# Nanobody design against an endonuclease

The starting design was a 118-residue nanobody (VHH) directed at an endonuclease, an enzyme that cuts within nucleic acid strands.

Target sequence: MSETPWWLYLLDCDGRLYTGISTDPQRRYQEHLSGGPKGARFTRAATQVSLLWSAEIGDRSLALRAEHRLRKLPRTRKLAVIEASLDGPAIKTLLSL

Starting nanobody: QVQLVETGGGLVQPGGSLKLSCAASGSSISRYAMGWYRQAPGKQRELVATMTRRGIILSEDSVKGRFTISRDNAKNTVYLQMNSLKPEDTAVYYCNARPPYRPGLQYWGQGTQVTVSS

Modelled complex:
Amino acid sequence: MSETPWWLYLLDCDGRLYTGISTDPQRRYQEHLSGGPKGARFTRAATQVSLLWSAEIGDRSLALRAEHRLRKLPRTRKLAVIEASLDGPAIKTLLSL
Amino acid sequence: QVQLVETGGGLVQPGGSLKLSCAASGSSISRYAMGWYRQAPGKQRELVATMTRRGIILSEDSVKGRFTISRDNAKNTVYLQMNSLKPEDTAVYYCNARPPYRPGLQYWGQGTQVTVSS
């Protein structure tokens, strides 16, 4: 049986991009929206939070590496990933994973 | 909605060049992120390059500096110029269209074979 896969995602927080990983990006997005203790420090001050993009990556170790590499990309590249609607295999190739 | 047909594949020697074309019909390519993927024997289909509607290019590292994706919205056609070809570039090349902000939705062409061999 496969483990529950980890996802890579991007949020918009008042125009700023936040990179995260989760086994359930929609639930994690709702936690960010709530602004409570389960939200990230980055997102708690935001008045608008939107889930812009997510892609299935695989196990947690791979997702952590993907998160690190995506976070380091310039804003213009992150926006291109969202606009092109890249899926898991495509983003993994782009990030050399 | 959109139909994609690739042409321009063939046999070429290492170091050579090819230009692939992807003619689209049924919808304008201006509505999509357009891309090229490839699938080598025994491997999964992998991204080569994609271009957003606004012209921002994402390419895999192994083709940077050698392959150039471009589009001509008036001709409804996407191109892949491939230079300095290597045997490891041998694959079926597929054109791909993805509407923006719709993860998972995508359209594929039938593929064109590129073979790089002495």

The nanobody sat against helices and loops near the target's C-terminus. In CDR2, L58 lay against target R77, A80, V81 and L94, while R53 and R54 formed salt bridges with target E83. CDR3 ran past target S85 and D87, and framework residues reached target A90, T93 and S96.

All structures and binding effects described here were computed rather than measured. Numbering is sequential along each chain and follows no antibody scheme. Each trial mutated the best nanobody so far, called the parent sequence, and was compared with it.

## Trial 1: Positions 57, 58 and 98

The mutations were I to A at position 57, L to Y at 58 and R to D at 98. I57 had made a backbone hydrogen bond to target R77, beside the patch covered by L58. In CDR3, R98 had hydrogen-bonded to the target's S85 backbone and formed a salt bridge with its D87.

The variant ranked far lower, and no reliable binding pose emerged. Crowding by tyrosine or the charge reversal could have contributed, but their effects could not be separated.

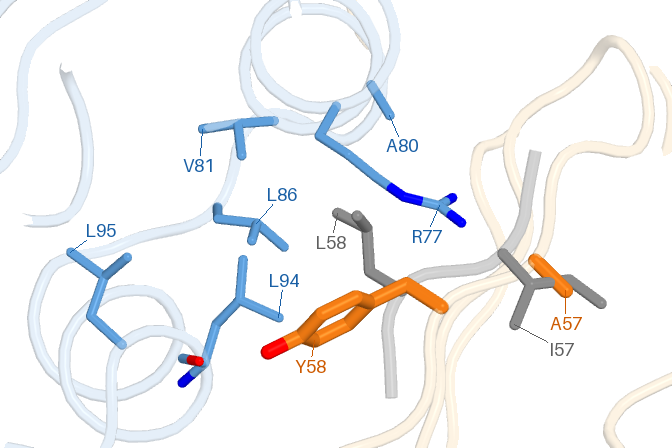
L to Y at 58 and I to A at 57 are overlaid on the parent's pose near target R77, V81 and L94, with old side chains gray, new ones orange and target residues blue. Only one of the repeated predictions is pictured each time, with dashes for its possible hydrogen bonds; the text follows the consensus of the predictions, so the two can differ.

## Trial 2: Position 58

L to I at position 58 altered only the side chain resting on target R77, A80, V81 and L94.

The predicted effect was negative, and the complex could not be modelled with confidence. Isoleucine matches leucine in size and hydrophobicity but branches closer to the backbone, which suggested that this patch was sensitive to shape.

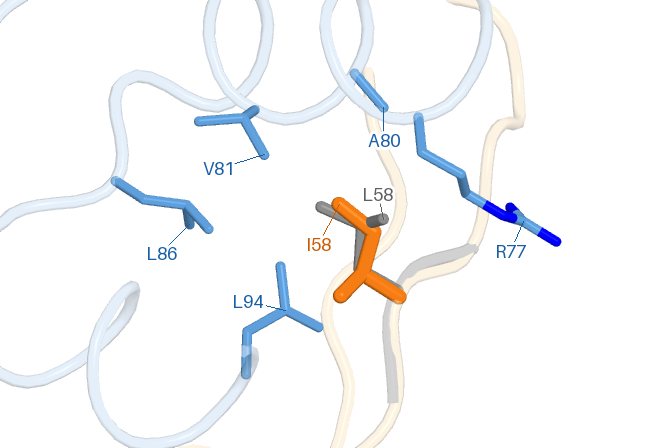
L to I at 58 is overlaid on the parent's pose among target R77, A80, V81 and L94.

## Trial 3: Position 98

R to D at position 98 was tried alone, replacing the partner of target S85 and D87.

This was expected to reduce affinity. D98 touched target A84 and hydrogen-bonded to target S85, but the salt bridge was gone. Nanobody Q106 gained a hydrogen bond to the S85 backbone, while Y101 lost its own. A negative charge near the target's acidic E83 and D87 was a plausible cause of the decline.

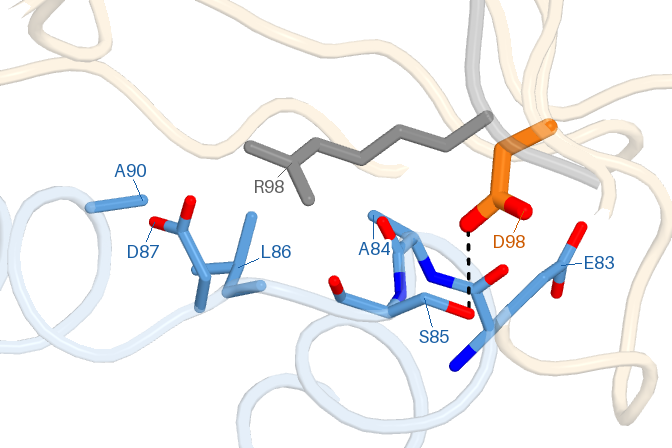
R to D at 98 is shown with target E83, A84, S85 and D87.

## Trial 4: Position 98

R to A at position 98 removed most of the side chain that had reached target S85 and D87.

The variant ranked far higher and became the parent sequence. A98 rested on target A84, as nanobody T50 now did too. Nanobody A33 gained contact with target E83, and R53 added a backbone hydrogen bond to it.

The salt bridge to D87 was evidently dispensable, as was Y101's hydrogen bond to target S85, which disappeared again. A small, uncharged side chain probably let the nanobody settle more closely around E83 and A84 without the cost of aspartate's charge.

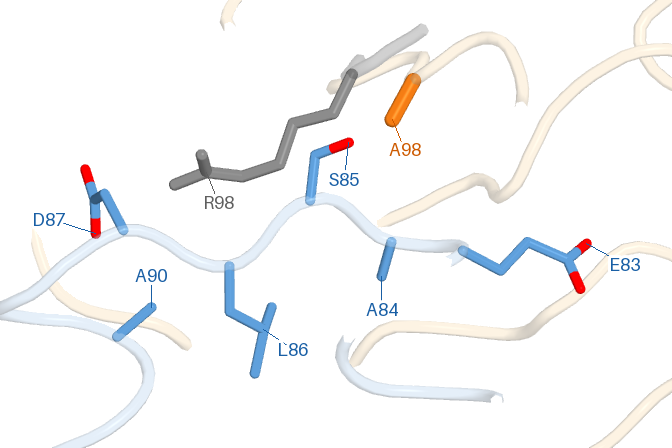
R to A at 98 is shown beside target A84, S85 and D87.

## Trial 5: Positions 56 and 59

CDR2 received I to V at position 56 and S to I at 59. I56 had lain against target A80, whereas S59 had only grazed target L94.

The pair was predicted to be advantageous and was carried forward. V56 kept the A80 contact, and I59 still only brushed L94. These near-identical contacts did not explain the gain, and neither mutation could be credited individually.

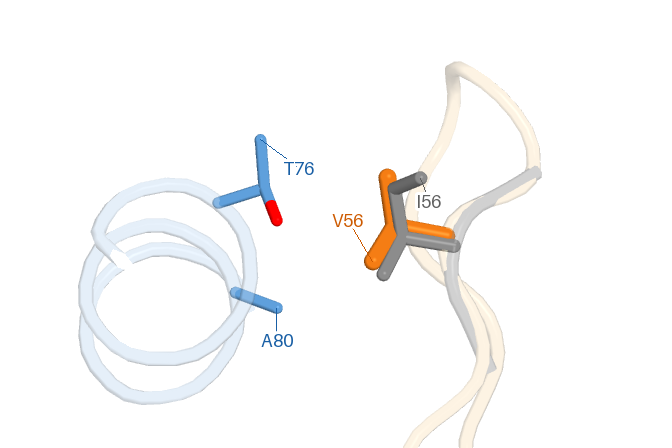
I to V at 56 is shown next to target T76 and A80.

## Trial 6: Positions 98, 100 and 104

CDR3 received A to V at position 98, P to A at 100 and G to Q at 104. A98 had rested on target A84, P100 had skimmed target E83, and G104 had made no lasting contact.

Together they were expected to enhance affinity, and all joined the parent sequence. V98 stayed on A84, while A100 and Q104 had no persistent target partner. Valine may have filled the space better, or exchanging proline and glycine may have changed the loop's preferred shape.

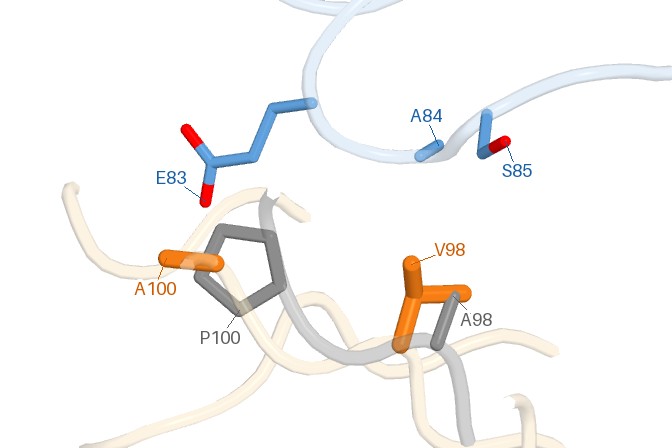
A to V at 98 and P to A at 100 are shown with target E83, A84 and S85.

## Trial 7: Position 33

A to E at position 33 changed a CDR1 residue that sat against target E83 and A84.

The predicted effect was strongly negative, with no dependable pose. Glutamate probably needed more room than the site offered, and it would have brought a like charge close to target E83.

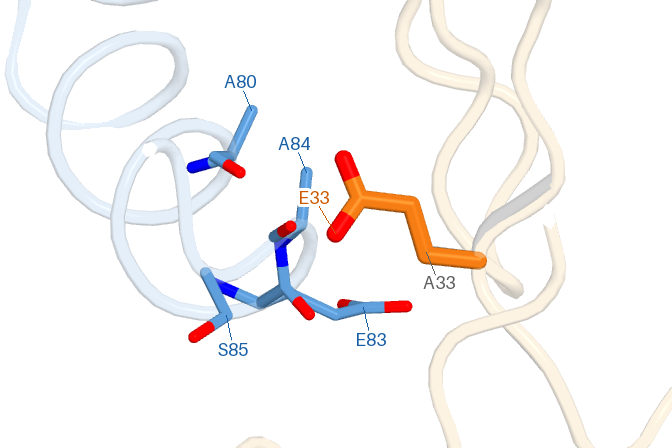
A to E at 33 is overlaid on the parent's pose beside target E83 and A84.

## Trial 8: Positions 33, 56 and 58

This trial combined A to G at position 33, V to P at 56 and L to F at 58. A33 had touched target E83 and A84, V56 target A80, and L58 target R77, A80, V81 and L94.

The combination was predicted to be severely damaging and left the pose uncertain. Glycine removed a contacting methyl group, proline constrained the backbone and phenylalanine added bulk, so several causes were possible.

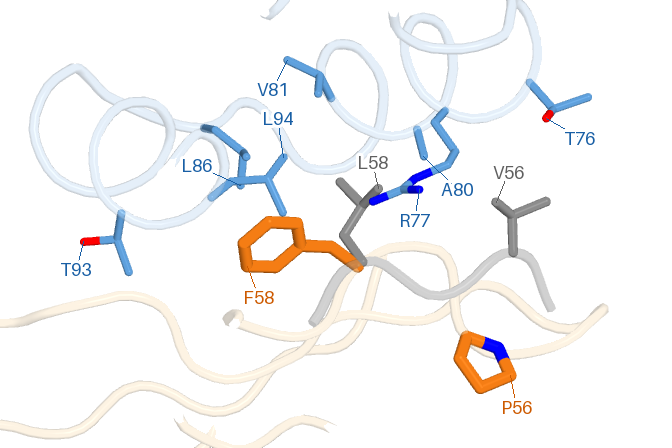
L to F at 58 and V to P at 56 are overlaid on the parent's pose near target A80, V81 and L94.

## Trial 9: Positions 58 and 98

L to M at position 58 accompanied V to A at 98. The leucine had covered target R77, A80, V81 and L94, and the valine had met target A84.

The variant ranked far below the parent. M58 kept A80, V81 and L94 and reached target L86, but lost R77. A98 made only glancing contact with the target. Nanobody A33 lost target E83, T50 lost target A84, and L47 traded target L86 for T93.

Alanine at 98 had served well earlier, making methionine the likelier cause of the shifted fit, although it was not tested alone.

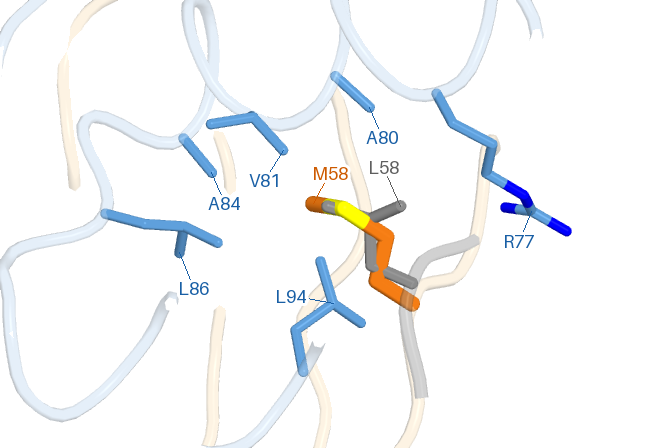
L to M at 58 is shown among target R77, A80, V81, L86 and L94.

## Trial 10: Positions 56 and 98

V to T at position 56 and V to T at 98 changed the residues lying on target A80 and A84, respectively.

The pair was predicted to be tolerated, ranking about level with the parent, which was retained. Both threonines kept those contacts. Threonine resembles valine with a hydroxyl replacing a methyl group, so compact shape seemed to matter more here than strict hydrophobicity.

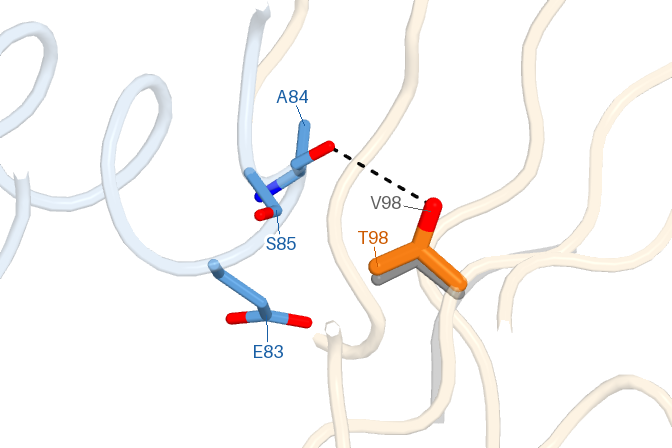
V to T at 98 is shown beside target E83, A84 and S85.

## Trial 11: Positions 58, 59 and 103

The mutations were L to F at position 58, I to S at 59 and P to L at 103. L58 had occupied the patch around target V81, while I59 and P103 had only brushed target L94 and S85, respectively.

A large loss of affinity was predicted, and the pose was unreliable. With the other two positions making so little contact, the aromatic ring at 58 was the leading suspect, though changes in loop shape remained possible.

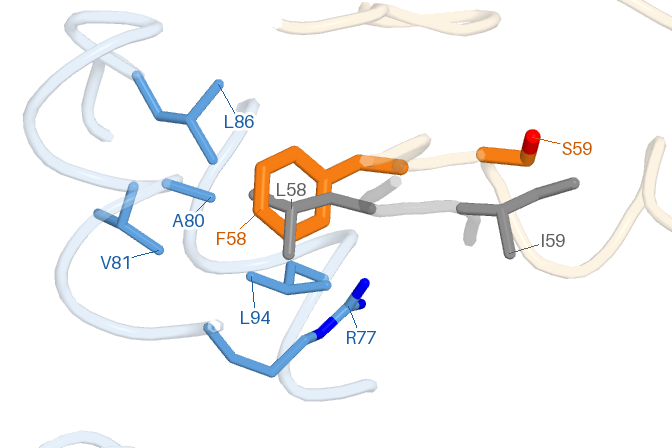
L to F at 58 and I to S at 59 are shown near target R77, V81 and L94.

## Trial 12: Positions 52, 104 and 106

T to F at position 52 was combined with Q to G at 104 and Q to E at 106. T52 had pressed against target A80 and E83, Q104 had lacked a stable partner, and Q106 had hydrogen-bonded to the target's S85 backbone.

The variant ranked much lower and could not be placed confidently. Phenylalanine may have been too large to fit against the helix. Glutamate also lacks glutamine's hydrogen-bond-donating amide and would have added negative charge near target D87.

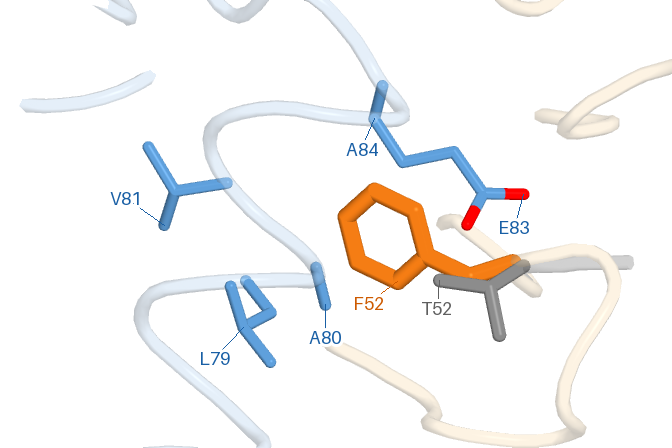
T to F at 52 is overlaid on the parent's pose against target A80, E83 and A84.

## Trial 13: Positions 58, 59 and 103

This variant carried L to T at position 58, I to M at 59 and P to A at 103. L58 had spanned target R77, A80, V81 and L94, with I59 at the edge of L94 and P103 at the edge of target S85.

The predicted effect was sharply negative, and no convincing pose was found. Shorter and more polar than leucine, threonine may have left the hydrophobic patch poorly covered, although the other mutations could have contributed.

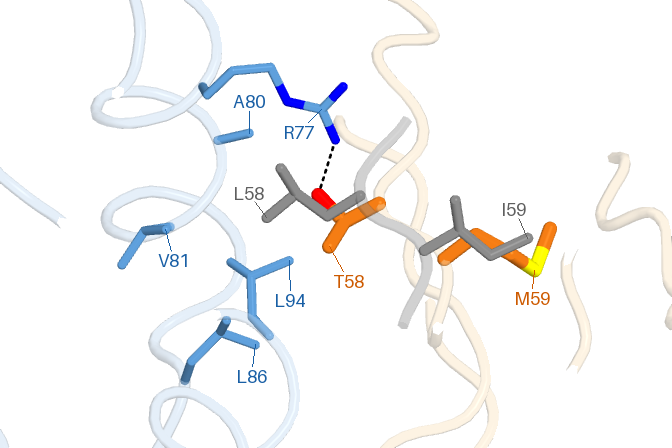
L to T at 58 and I to M at 59 are shown near target A80, V81 and L94.

## Trial 14: Positions 33, 52 and 56

A to N at position 33, T to N at 52 and V to W at 56 replaced small residues that together had covered target A80, E83 and A84.

The set was expected to reduce affinity greatly and gave no trustworthy pose. The added bulk may have held the nanobody off the helix, but no single mutation could be blamed.

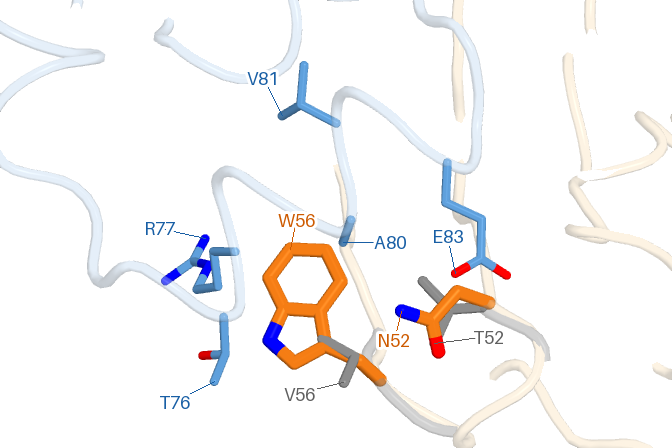
V to W at 56 and T to N at 52 are overlaid on the parent's pose near target T76, A80 and E83.

## Trial 15: Positions 33 and 56

A to V at position 33 was paired with V to E at 56. A33 had contacted target E83 and A84, and V56 target A80.

The result ranked far lower, without a well-defined pose. Even valine may have crowded position 33, or a charged glutamate may have been ill suited to the nonpolar A80.

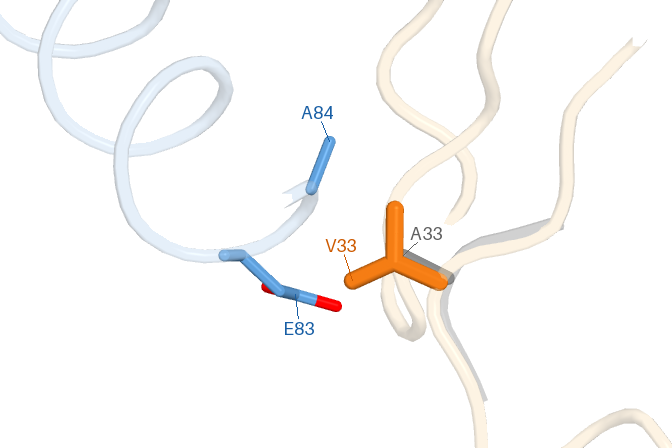
A to V at 33 is overlaid on the parent's pose beside target E83 and A84.

## Trial 16: Positions 56 and 103

V to K at position 56 and P to S at 103 replaced a residue resting on target A80 and another just touching target S85.

These mutations were predicted to be highly damaging. K56 held no consistent contact with the target, while S103 gained a backbone hydrogen bond to S85. That bond apparently could not offset the lost packing on A80 or the loss of proline's rigidity.

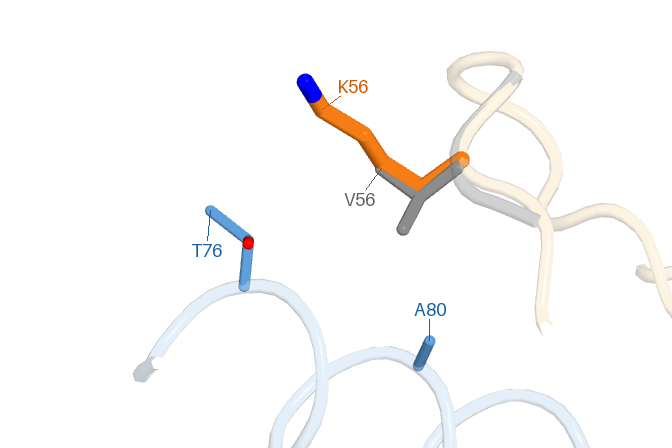
V to K at 56 is shown with target T76 and A80.

## Trial 17: Positions 52, 58 and 98

The mutations were T to S at position 52, L to Y at 58 and V to Y at 98. T52 had met target A80 and E83, L58 the patch around target V81, and V98 target A84.

Affinity was expected to fall steeply, and the binding mode was unresolved. Either tyrosine could have overfilled a site suited to a smaller residue, while serine gave up a methyl group that may have aided packing.

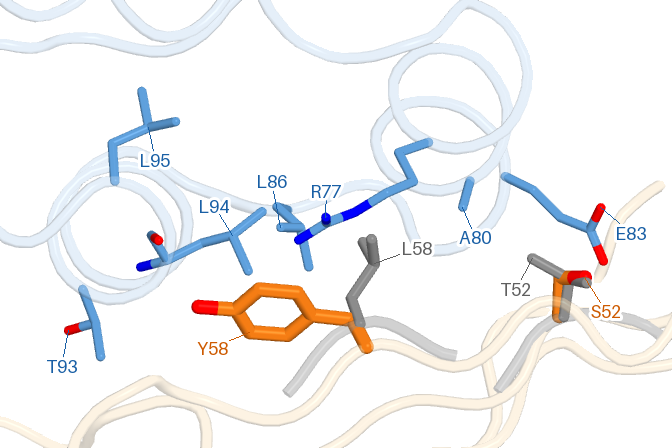
L to Y at 58 and T to S at 52 are overlaid on the parent's pose near target A80, E83 and L94.

## Trial 18: Positions 58, 59 and 98

L to F at position 58 came with I to S at 59 and V to R at 98. L58 had covered target R77, A80, V81 and L94, I59 had grazed L94, and V98 had rested on target A84.

The variant ranked far lower and had no credible pose. Restoring arginine reversed a substitution that had been strongly favorable, and phenylalanine at 58 had appeared only in poorly ranked variants, so both probably contributed.

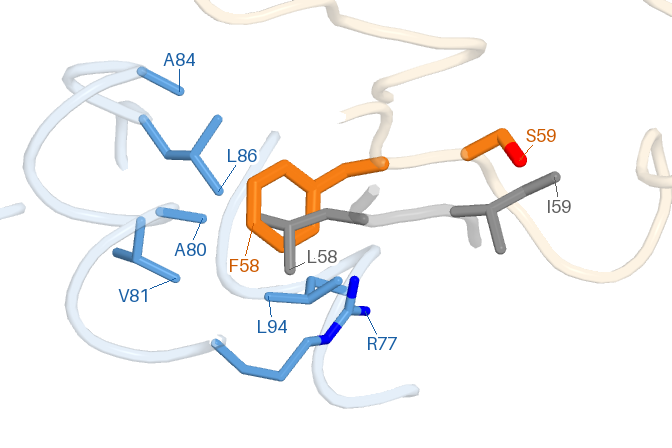
L to F at 58 and I to S at 59 are shown with target V81, A84 and L94.

## The final design

The best design came from trial 6. It ranked far above the start and had a confidently predicted interface. Its net mutations were I to V at position 56, S to I at 59, R to V at 98, P to A at 100 and G to Q at 104.

Final nanobody: QVQLVETGGGLVQPGGSLKLSCAASGSSISRYAMGWYRQAPGKQRELVATMTRRGVILIEDSVKGRFTISRDNAKNTVYLQMNSLKPEDTAVYYCNAVPAYRPQLQYWGQGTQVTVSS

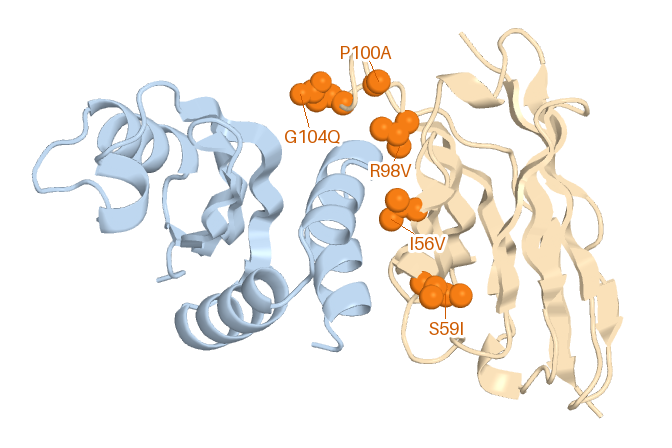
The final complex is shown with the target pale blue, the nanobody pale orange and the side chains that differ from the start as orange spheres.

## What the target wants from a binder

The predictions favored close packing of compact side chains against the target's A80, E83 and A84. At nanobody position 98, alanine, valine and threonine all suited A84, whereas arginine and aspartate ranked below alanine despite their polar contacts. Position 56 accommodated isoleucine, valine or threonine against target A80. Alanine at 33 and threonine at 52 were never improved upon, although only position 33 was mutated alone.

Leucine was favored at nanobody position 58, over target R77, A80, V81 and L94. Every variant that replaced it ranked lower, including the lone change to isoleucine.

Around this core, nanobody R53 formed a salt bridge with target E83, Q106 hydrogen-bonded to the target's S85 backbone, and D61 to target S96. Nanobody L47, T50 and E60 added packing. None of these was tested individually.

The predictions argued against acidic residues at 33 and 98, near the target's own acids. Less directly, since these came in combinations, they disfavored aromatic rings at 52, 56, 58 and 98 and charges at 56. Preserving the snug fit appeared more valuable than adding a hydrogen bond or keeping the salt bridge to target D87.